Interviewer: The target is a putative RNA pyrophosphohydrolase from Ichthyocystis: MVNDGGEVFFRAGVGAVITNLSFDRVLLFRRGDYVNTWQCPQGGVNQNESTDEAVFREVFEETGIKKEELEVVAVCPVWLGYELPSGKSEEHLSVGQVHRWYVLKLLTSYDVFRDAAAKEFIDSSWRSFDDWNLDSVPSFKKEVVIFLMNWFFDVALAEERLLSGV

The starting design is a 73-residue minibinder: IRFKSSDDADITSRVEPNDDGSTNLIIDARIKGRDIRIVRKFPFPLDEDDGSLEITLSLNENGLRIVHTLRRV

Modelled complex:
């Protein structure tokens, strides 16, 4: 009898946790086709592109925030991946995503959603840590989002200690 | 759980059951100097003692490929 077998390809990408100067809020963006779906900017890495280059490109394309407005605070030491739902099954293979995550500090204001090169997002909101809505996160992403929230909290605590300890 | 890798990876895994009867399989790997965590969801219960799961990982510039075989005893 043939055992169950499978193959999954996880496409390489990047994601950005955009935070404010005091590290107590995260800038989230709403998709146009869902009222309560808020997410961080994210996307694939192009050929001959570093992850640093990719994350600034994706943020600019999706939000209008330029590289000069951002400072890299941290890069997640672990690439995080998840499998996509089977609705992507035109291919013989299951498909997933694996991303390198960045914490980026925004040095300028973002009070009004900007014109962006890509119209994936239609709104933005600064959210405190308490306002991250895990209930609206699709189940296939939930463990990765929990990891990101915990990692961002650790980064924010480290920055808060440096600010207060000096 | 038995692991194989064409890239000499260190691989560990664990299962976490969900309340709806599905199971999260969490795969942690170090491959080609990179730490990777992959979460895979199965729509059915999966116990670490129900058999074996062979996993082969291959990392290249375009992403990570996982090939798996679940054998039930």
């Amino acid at each position: 009898m043939v055992n169950d077998g499978g193959e999954v390809f996880f496409r390489a990408g990047v994601g950005a946790v955009i935070t404010n100067l005091s590290f107590d809020r995260v800038l989230l963006f709403r998709r146009g086709d869902y009222v309560n779906t808020w997410q961080c900017p994210q996307g694939g890495v192009n050929q001959n592109e570093s992850t640093d280059e990719a994350v600034f490109r994706e943020v600019f394309e999706e939000t209008g925030i330029k590289k000069e407005e951002l400072e890299v605070v941290a890069v997640c030491p672990v690439w995080l991946g998840y499998e996509l739902p089977s609705g992507k099954s035109e291919e013989h293979l299951s498909v997933g995503q694996v991303h390198r995550w960045y914490v980026l500090k925004l040095l300028t204001s973002y009070d009004v959603f900007r014109d962006a090169a890509a119209k994936e997002f239609i709104d933005s909101s600064w959210r405190s840590f308490d306002d991250w809505n895990l209930d609206s996160v699709p189940s296939f992403k939930k463990e990765v989002v929990i990891f990101l929230m915990n990692w961002f909290f650790d980064v924010a605590l480290a920055e808060e200690r440096l600010l207060s300890g000096v | 759980i038995r692991f194989k890798s064409s890239d000499d990876a260190d691989i560990t895994s664990r299962v976490e059951p969900n309340d709806d009867g599905s199971t999260n399989l969490i795969i942690d790997a170090r491959i080609k100097g990179r730490d990777i965590r992959i979460v895979r969801k199965f729509p059915f219960p999966l116990d670490e003692d129900d058999g074996s799961l062979e996993i082969t990982l291959s990392l290249n510039e375009n992403g990570l490929r996982i090939v798996h075989t679940l054998r039930r005893v």

Where do they meet?

Designer: Binder strand 4 pairs with the target's backbone at Trp79 and Gly81, while strand 6 runs along target Gly6, Val8 and Phe10. All structures and outcomes here are computed, not measured. Each mutant is compared with the reference, the best design so far.

Interviewer: Binder Val67, on strand 6, rests against target Glu7. Would dropping Val67Thr from the panel mean missing a better binder?

Designer: No, predicted binding is about the same. Threonine only grazes target Gly6 and Glu7, so the valine's contact probably contributes little.

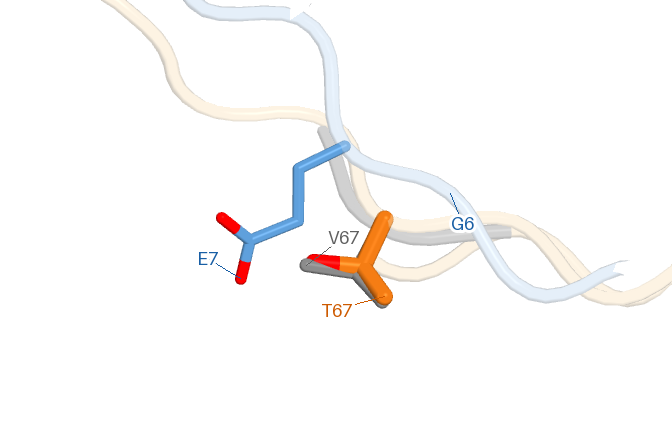
Val67Thr beside target Gly6 and Glu7, with the old side chain gray, the new one orange and target residues blue. Each close-up shows one of several predicted models, with close polar atoms joined by dashes; some don't hold up in repeat predictions, and the text doesn't count them.

Interviewer: Binder Lys41, on strand 4, hydrogen-bonds to target Ser139. Is Lys41Arg likely to make the binder stickier?

Designer: No, it is predicted to be essentially unchanged. Arginine merely brushes target Glu83 and Ser139, suggesting that hydrogen bond is dispensable.

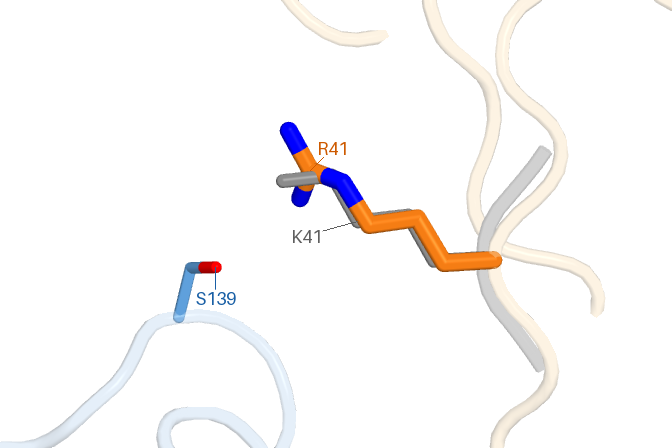
Lys41Arg near target Ser139.

Interviewer: Binder Arg34 skims target Trp79, and Arg40 forms a salt bridge with target Glu83. Binder Leu64 and Ile66 pair with the target's backbone, Ile66 also leaning on target Phe10. Do Arg34Glu, Arg40Glu, Leu64Asn and Ile66Thr together reduce the hold?

Designer: Yes, the predicted hold is greatly reduced, and no reliable pose emerges. Repulsion from target Glu83 and lost hydrophobic packing are plausible causes, but no mutation can be singled out.

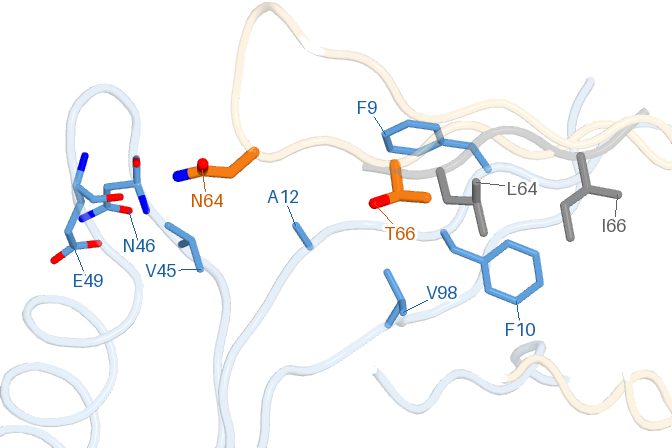
Ile66Thr and Leu64Asn laid onto the reference pose, near target Phe9, Phe10, Ala12 and Val98.

Interviewer: Binder Arg65, on strand 6, makes a salt bridge to target Glu7. If I skip Arg65Lys, do I miss an improvement?

Designer: No, modelled binding is similar. Lysine lies against target Glu7 without the bridge, so a nearby positive side chain may suffice.

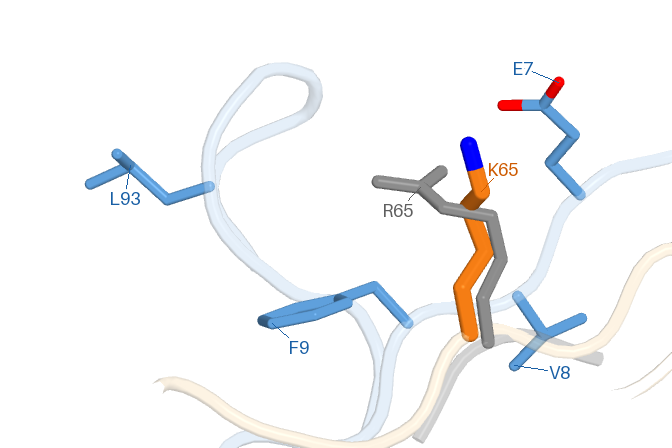
Arg65Lys with target Glu7, Val8, Phe9 and Leu93.

Interviewer: Binder Asp35, on strand 4, touches target Val78 and pairs with the backbone of target Trp79. Should Asp35Met be stickier?

Designer: No, the prediction hardly moves. Methionine keeps both contacts, which seem indifferent to charge. Binder Lys41 gains a backbone hydrogen bond to target Glu83, and binder Ile66 meets target Val8, without evident benefit.

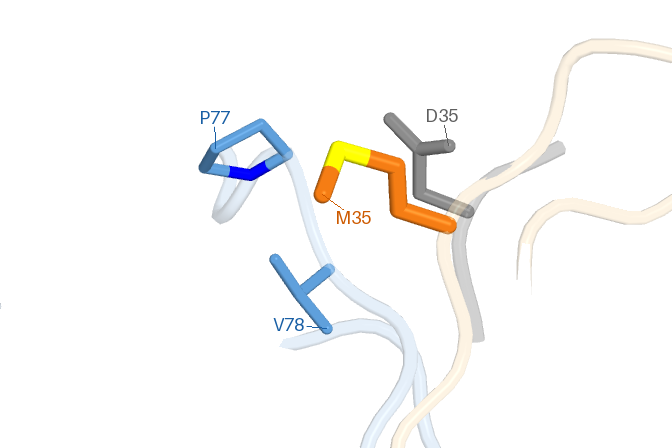
Asp35Met beside target Pro77 and Val78.

Interviewer: Binder Leu70 bonds to target Asp4, backbone to backbone. Does Leu70Phe weaken the hold when combined with Arg34Lys, Lys41Arg and Val67Ala, at the positions facing target Trp79, Ser139 and Glu7?

Designer: No, the computed hold is much the same. Phenylalanine keeps the backbone bond, and lysine still skims target Trp79. Alanine loses most of its contact, while binder Arg41 bonds to target Glu83 and binder Ile66 meets target Val8. These changes may be minor or may cancel.

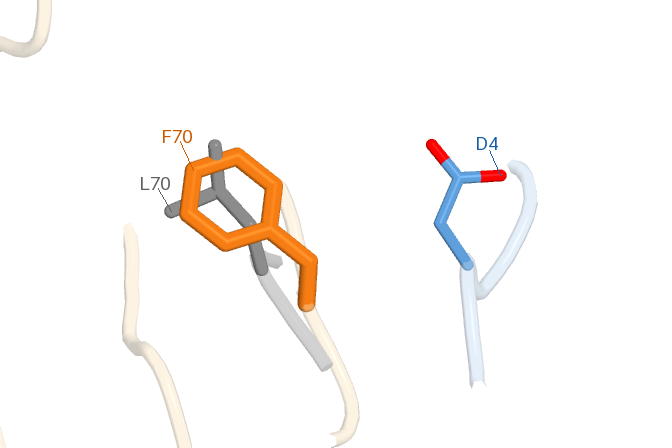
Leu70Phe beside target Asp4.

Interviewer: Arg40Ser replaces the strand 4 arginine that bridges to target Glu83. Would leaving it out cost me a better binder?

Designer: No, drop it; predicted binding declines, and the pose becomes uncertain. Serine is short and neutral, so this lone mutation suggests the position needs a long, positive side chain.

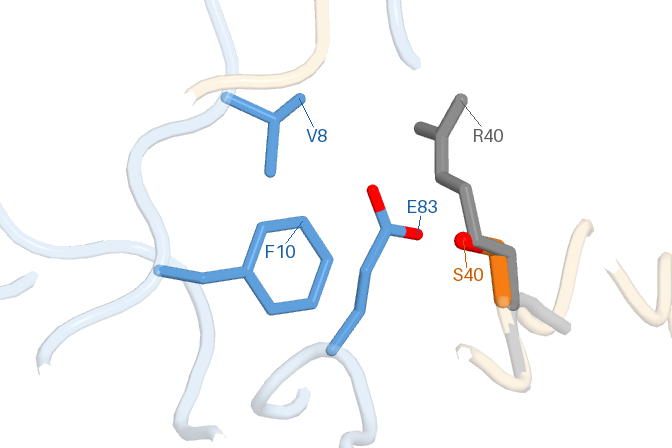
Arg40Ser with target Val8, Phe10 and Glu83.

Interviewer: Binder Ile38 nestles against target Phe10, Gly81 and Val98. Binder Arg65 and Val67 contact target Glu7, while Arg71, in a binder loop, has no steady partner. Would Ile38Arg, Arg65Leu, Val67Ala and Arg71Ser make it stickier?

Designer: No, it is predicted to be far less sticky, with no dependable placement. I suspect the charge pushed into the hydrophobic patch around binder position 38, though the other mutations could contribute.

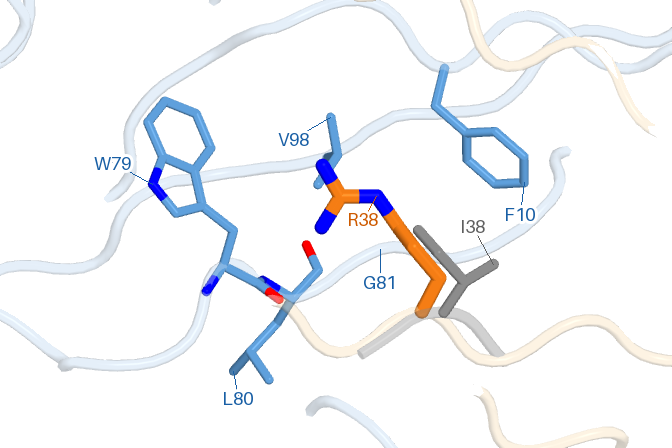
Ile38Arg laid onto the reference pose, among target Phe10, Trp79, Leu80, Gly81 and Val98.

Interviewer: Val67Ile enlarges the binder's valine beside target Glu7. Does that loosen the hold?

Designer: No, the modelled hold is about level. Isoleucine keeps that contact, and binder Arg34 now sits near the similarly charged target Arg100. Extra bulk at position 67 apparently offers little.

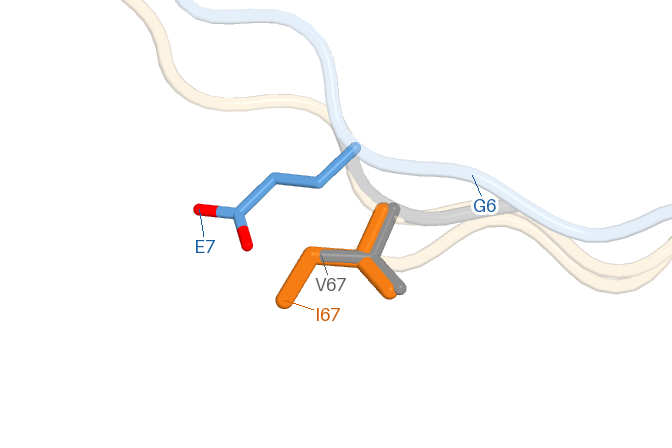
Val67Ile beside target Gly6 and Glu7.

Interviewer: Binder Asn24, on strand 3, just reaches target Glu143. I'm tempted to drop Asn24Asp. Would I miss a better binder?

Designer: No, expected binding is about the same. Aspartate puts a negative charge near target Glu143, but perhaps the contact is too glancing for repulsion to matter.

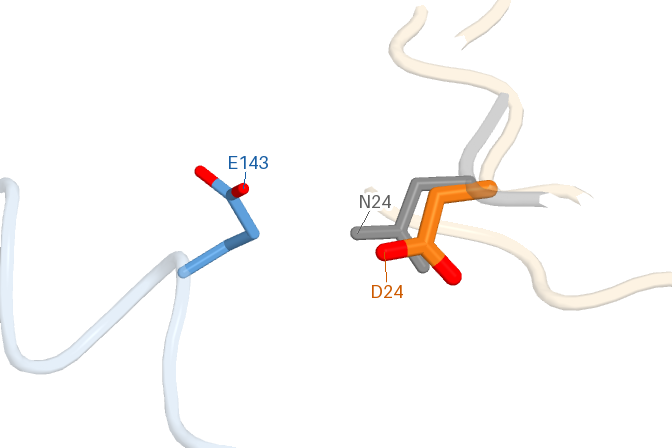
Asn24Asp near target Glu143.

Interviewer: Binder Asp35, Arg37 and Val39 pair with the target's backbone and touch its Val78, Leu80 and Glu143, respectively. Binder Leu64 pairs with target Phe10. Is a mutant with Asp35Ala, Arg37Tyr, Val39Ile and Leu64Trp stickier?

Designer: No, it is predicted to be less sticky. Bulkier side chains might crowd the paired strands, but without a trustworthy pose the cause stays open.

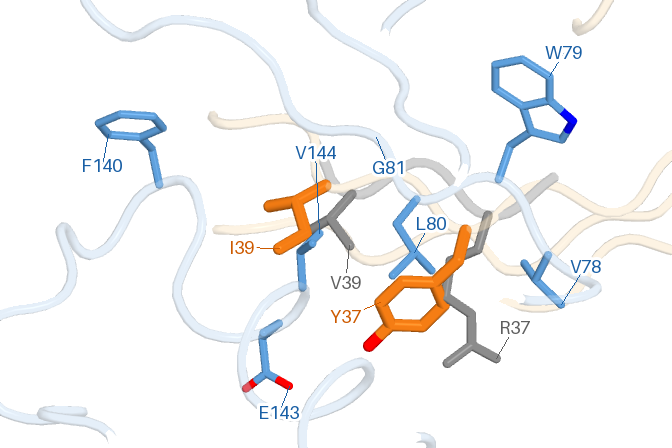
Arg37Tyr and Val39Ile near target Leu80, Phe140, Glu143 and Val144.

Interviewer: Binder Ile36, on strand 4, makes only faint contact with target Val78, Trp79 and Val98. Does Ile36Phe reduce the hold?

Designer: No, the predicted hold becomes much firmer, and this mutant replaces the starting design as the reference. Phenylalanine presses against target Trp79 and Val98, and binder Arg37 now reaches target Phe147. The larger ring probably fills hydrophobic space that isoleucine leaves empty.

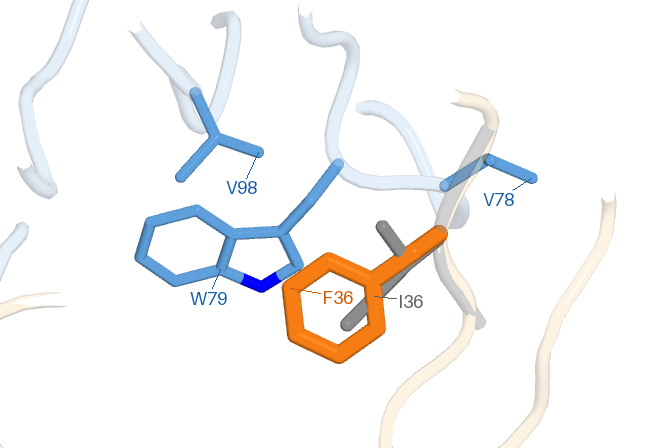
Ile36Phe with target Val78, Trp79 and Val98.

Interviewer: In this reference, binder Arg40 lies on target Val8 and bridges to target Glu83. Would omitting Arg40Lys mean missing a better binder?

Designer: Yes, keep it; predicted binding improves, making it the reference. Lysine retains both interactions and also packs against target Glu83. Unlike serine, it preserves the charge, and its slimmer tip may fit better than arginine's.

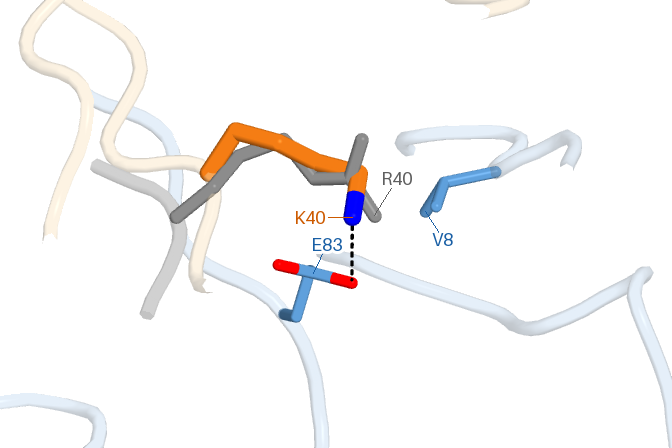
Arg40Lys with target Val8 and Glu83.

Interviewer: Besides their backbone bonds, binder Arg37 touches target Phe147, binder loop residue Asn62 touches target Phe9, and binder Leu70 touches target Asp4. Binder Lys41 has a backbone bond to target Glu83. Are Arg37Leu, Lys41Arg, Asn62Leu and Leu70Arg likely to add stickiness?

Designer: Yes, the mutant is predicted to be stickier, and all four carry forward. Binder Leu37 covers target Leu80 and Phe147, and binder Leu62 meets target Gln47. The backbone bonds persist except at binder Arg70, which only grazes target Val2 and Asp4. Binder Glu16 and Asn24 gain contacts with target Glu143 and Ser139. Leucine's hydrophobic fit at position 37 could explain the gain, but it isn't isolated.

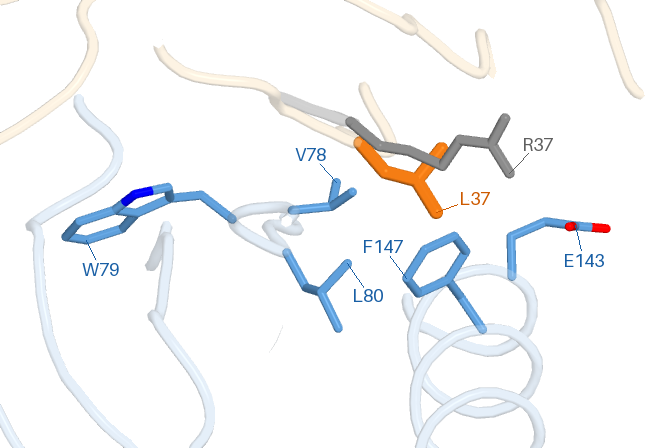
Arg37Leu near target Val78, Trp79, Leu80, Glu143 and Phe147.

Interviewer: Binder Leu37 now has that packing. Binder Asn18 hydrogen-bonds to target Ser139, while binder Val67 and His68 lie along target Gly5 through Glu7. Do Asn18Ser, Leu37Glu, Val67Arg and His68Glu weaken the hold?

Designer: Yes, the computed hold is reduced. Binder Glu37 keeps its backbone bonds but loses target Leu80 and Phe147, plausibly because charge suits that greasy surface poorly. Binder Glu68 keeps its contacts, but Ser18 loses its bond, Arg67 scarcely touches, and other contacts with target Ser139 and Glu143 vanish, so the blame may be shared.

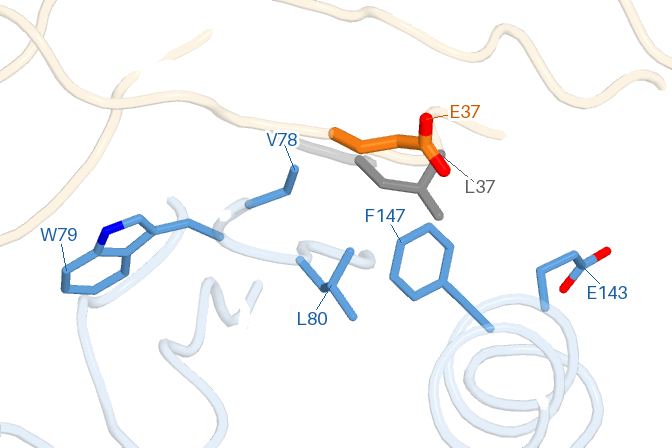
Leu37Glu near target Val78, Trp79, Leu80, Glu143 and Phe147.

Interviewer: Binder Asp35 touches target Val78, binder Asn60 brushes target Phe9, binder Leu64 pairs with target Phe10, and binder Arg65 engages target Glu7 and Phe9. Would discarding the mutant with Asp35Leu, Asn60Met, Leu64Arg and Arg65Gln forfeit an improvement?

Designer: No, drop it; predicted binding falls sharply and the pose shifts. Binder Arg64 moves to target Ala12 and the loop from Val45 to Gln47. In the binder, Gln65 lacks the salt bridge, Met60 has no steady partner, and Leu35 keeps its contacts. Disturbed pairing along strand 6 is my inference, though no mutation is isolated.

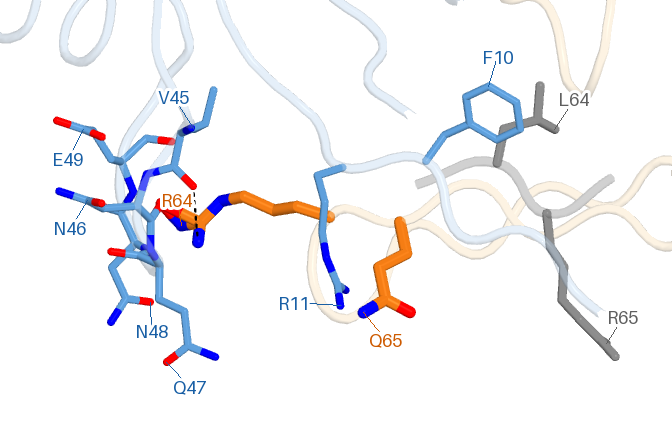
Leu64Arg and Arg65Gln, with the old binder laid onto the new pose, near target Phe10, Arg11, Val45, Asn46 and Gln47.

Interviewer: Binder Arg14, on strand 2, forms a salt bridge with target Glu143. Does Arg14Gln reduce the hold?

Designer: No, the predicted hold is essentially unaffected, and the reference stays. Glutamine makes no lasting target contact, so that bridge seems optional.

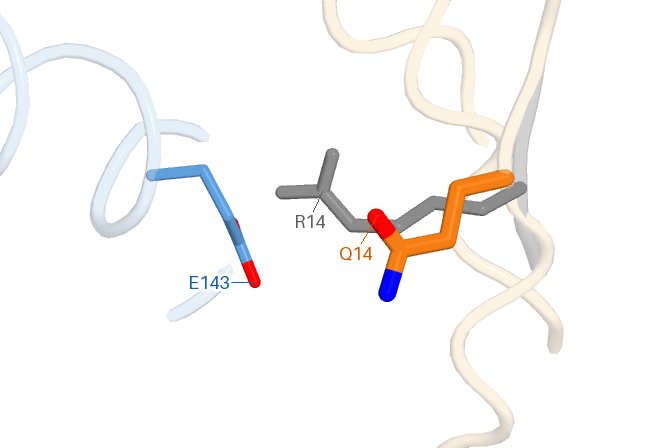
Arg14Gln near target Glu143.

Interviewer: Which design comes out best overall?

Designer: The one carrying Ile36Phe, Arg37Leu, Arg40Lys, Lys41Arg, Asn62Leu and Leu70Arg. Its interface is confidently modelled, and it is predicted to bind far better than the start: IRFKSSDDADITSRVEPNDDGSTNLIIDARIKGRDFLIVKRFPFPLDEDDGSLEITLSLNELGLRIVHTRRRV

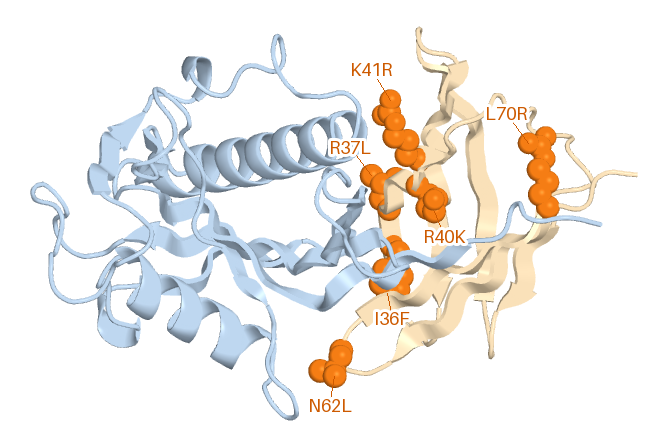
The whole final complex, with the target pale blue, the binder pale orange and side chains that differ from the start as orange spheres.

Interviewer: What does this target want from a binder?

Designer: The predictions favor backbone pairing through binder strands 4 and 6, backed by hydrophobic side chains. The clearest preferences are phenylalanine at binder position 36, against target Trp79 and Val98, and a positive residue at 40, preferably lysine, facing target Glu83.

With less certainty, since the evidence comes from combined mutations, they favor leucine at 37 over target Leu80 and Phe147, isoleucines at 38 and 66 around target Phe10, and leucine at 64. Binder positions 14, 24, 35, 41, 65 and 67 tolerate the single substitutions tried. The predictions argue against removing the positive charge at 40 and, more tentatively, against glutamate at 37, arginine at 38, or polar side chains at 64 and 66.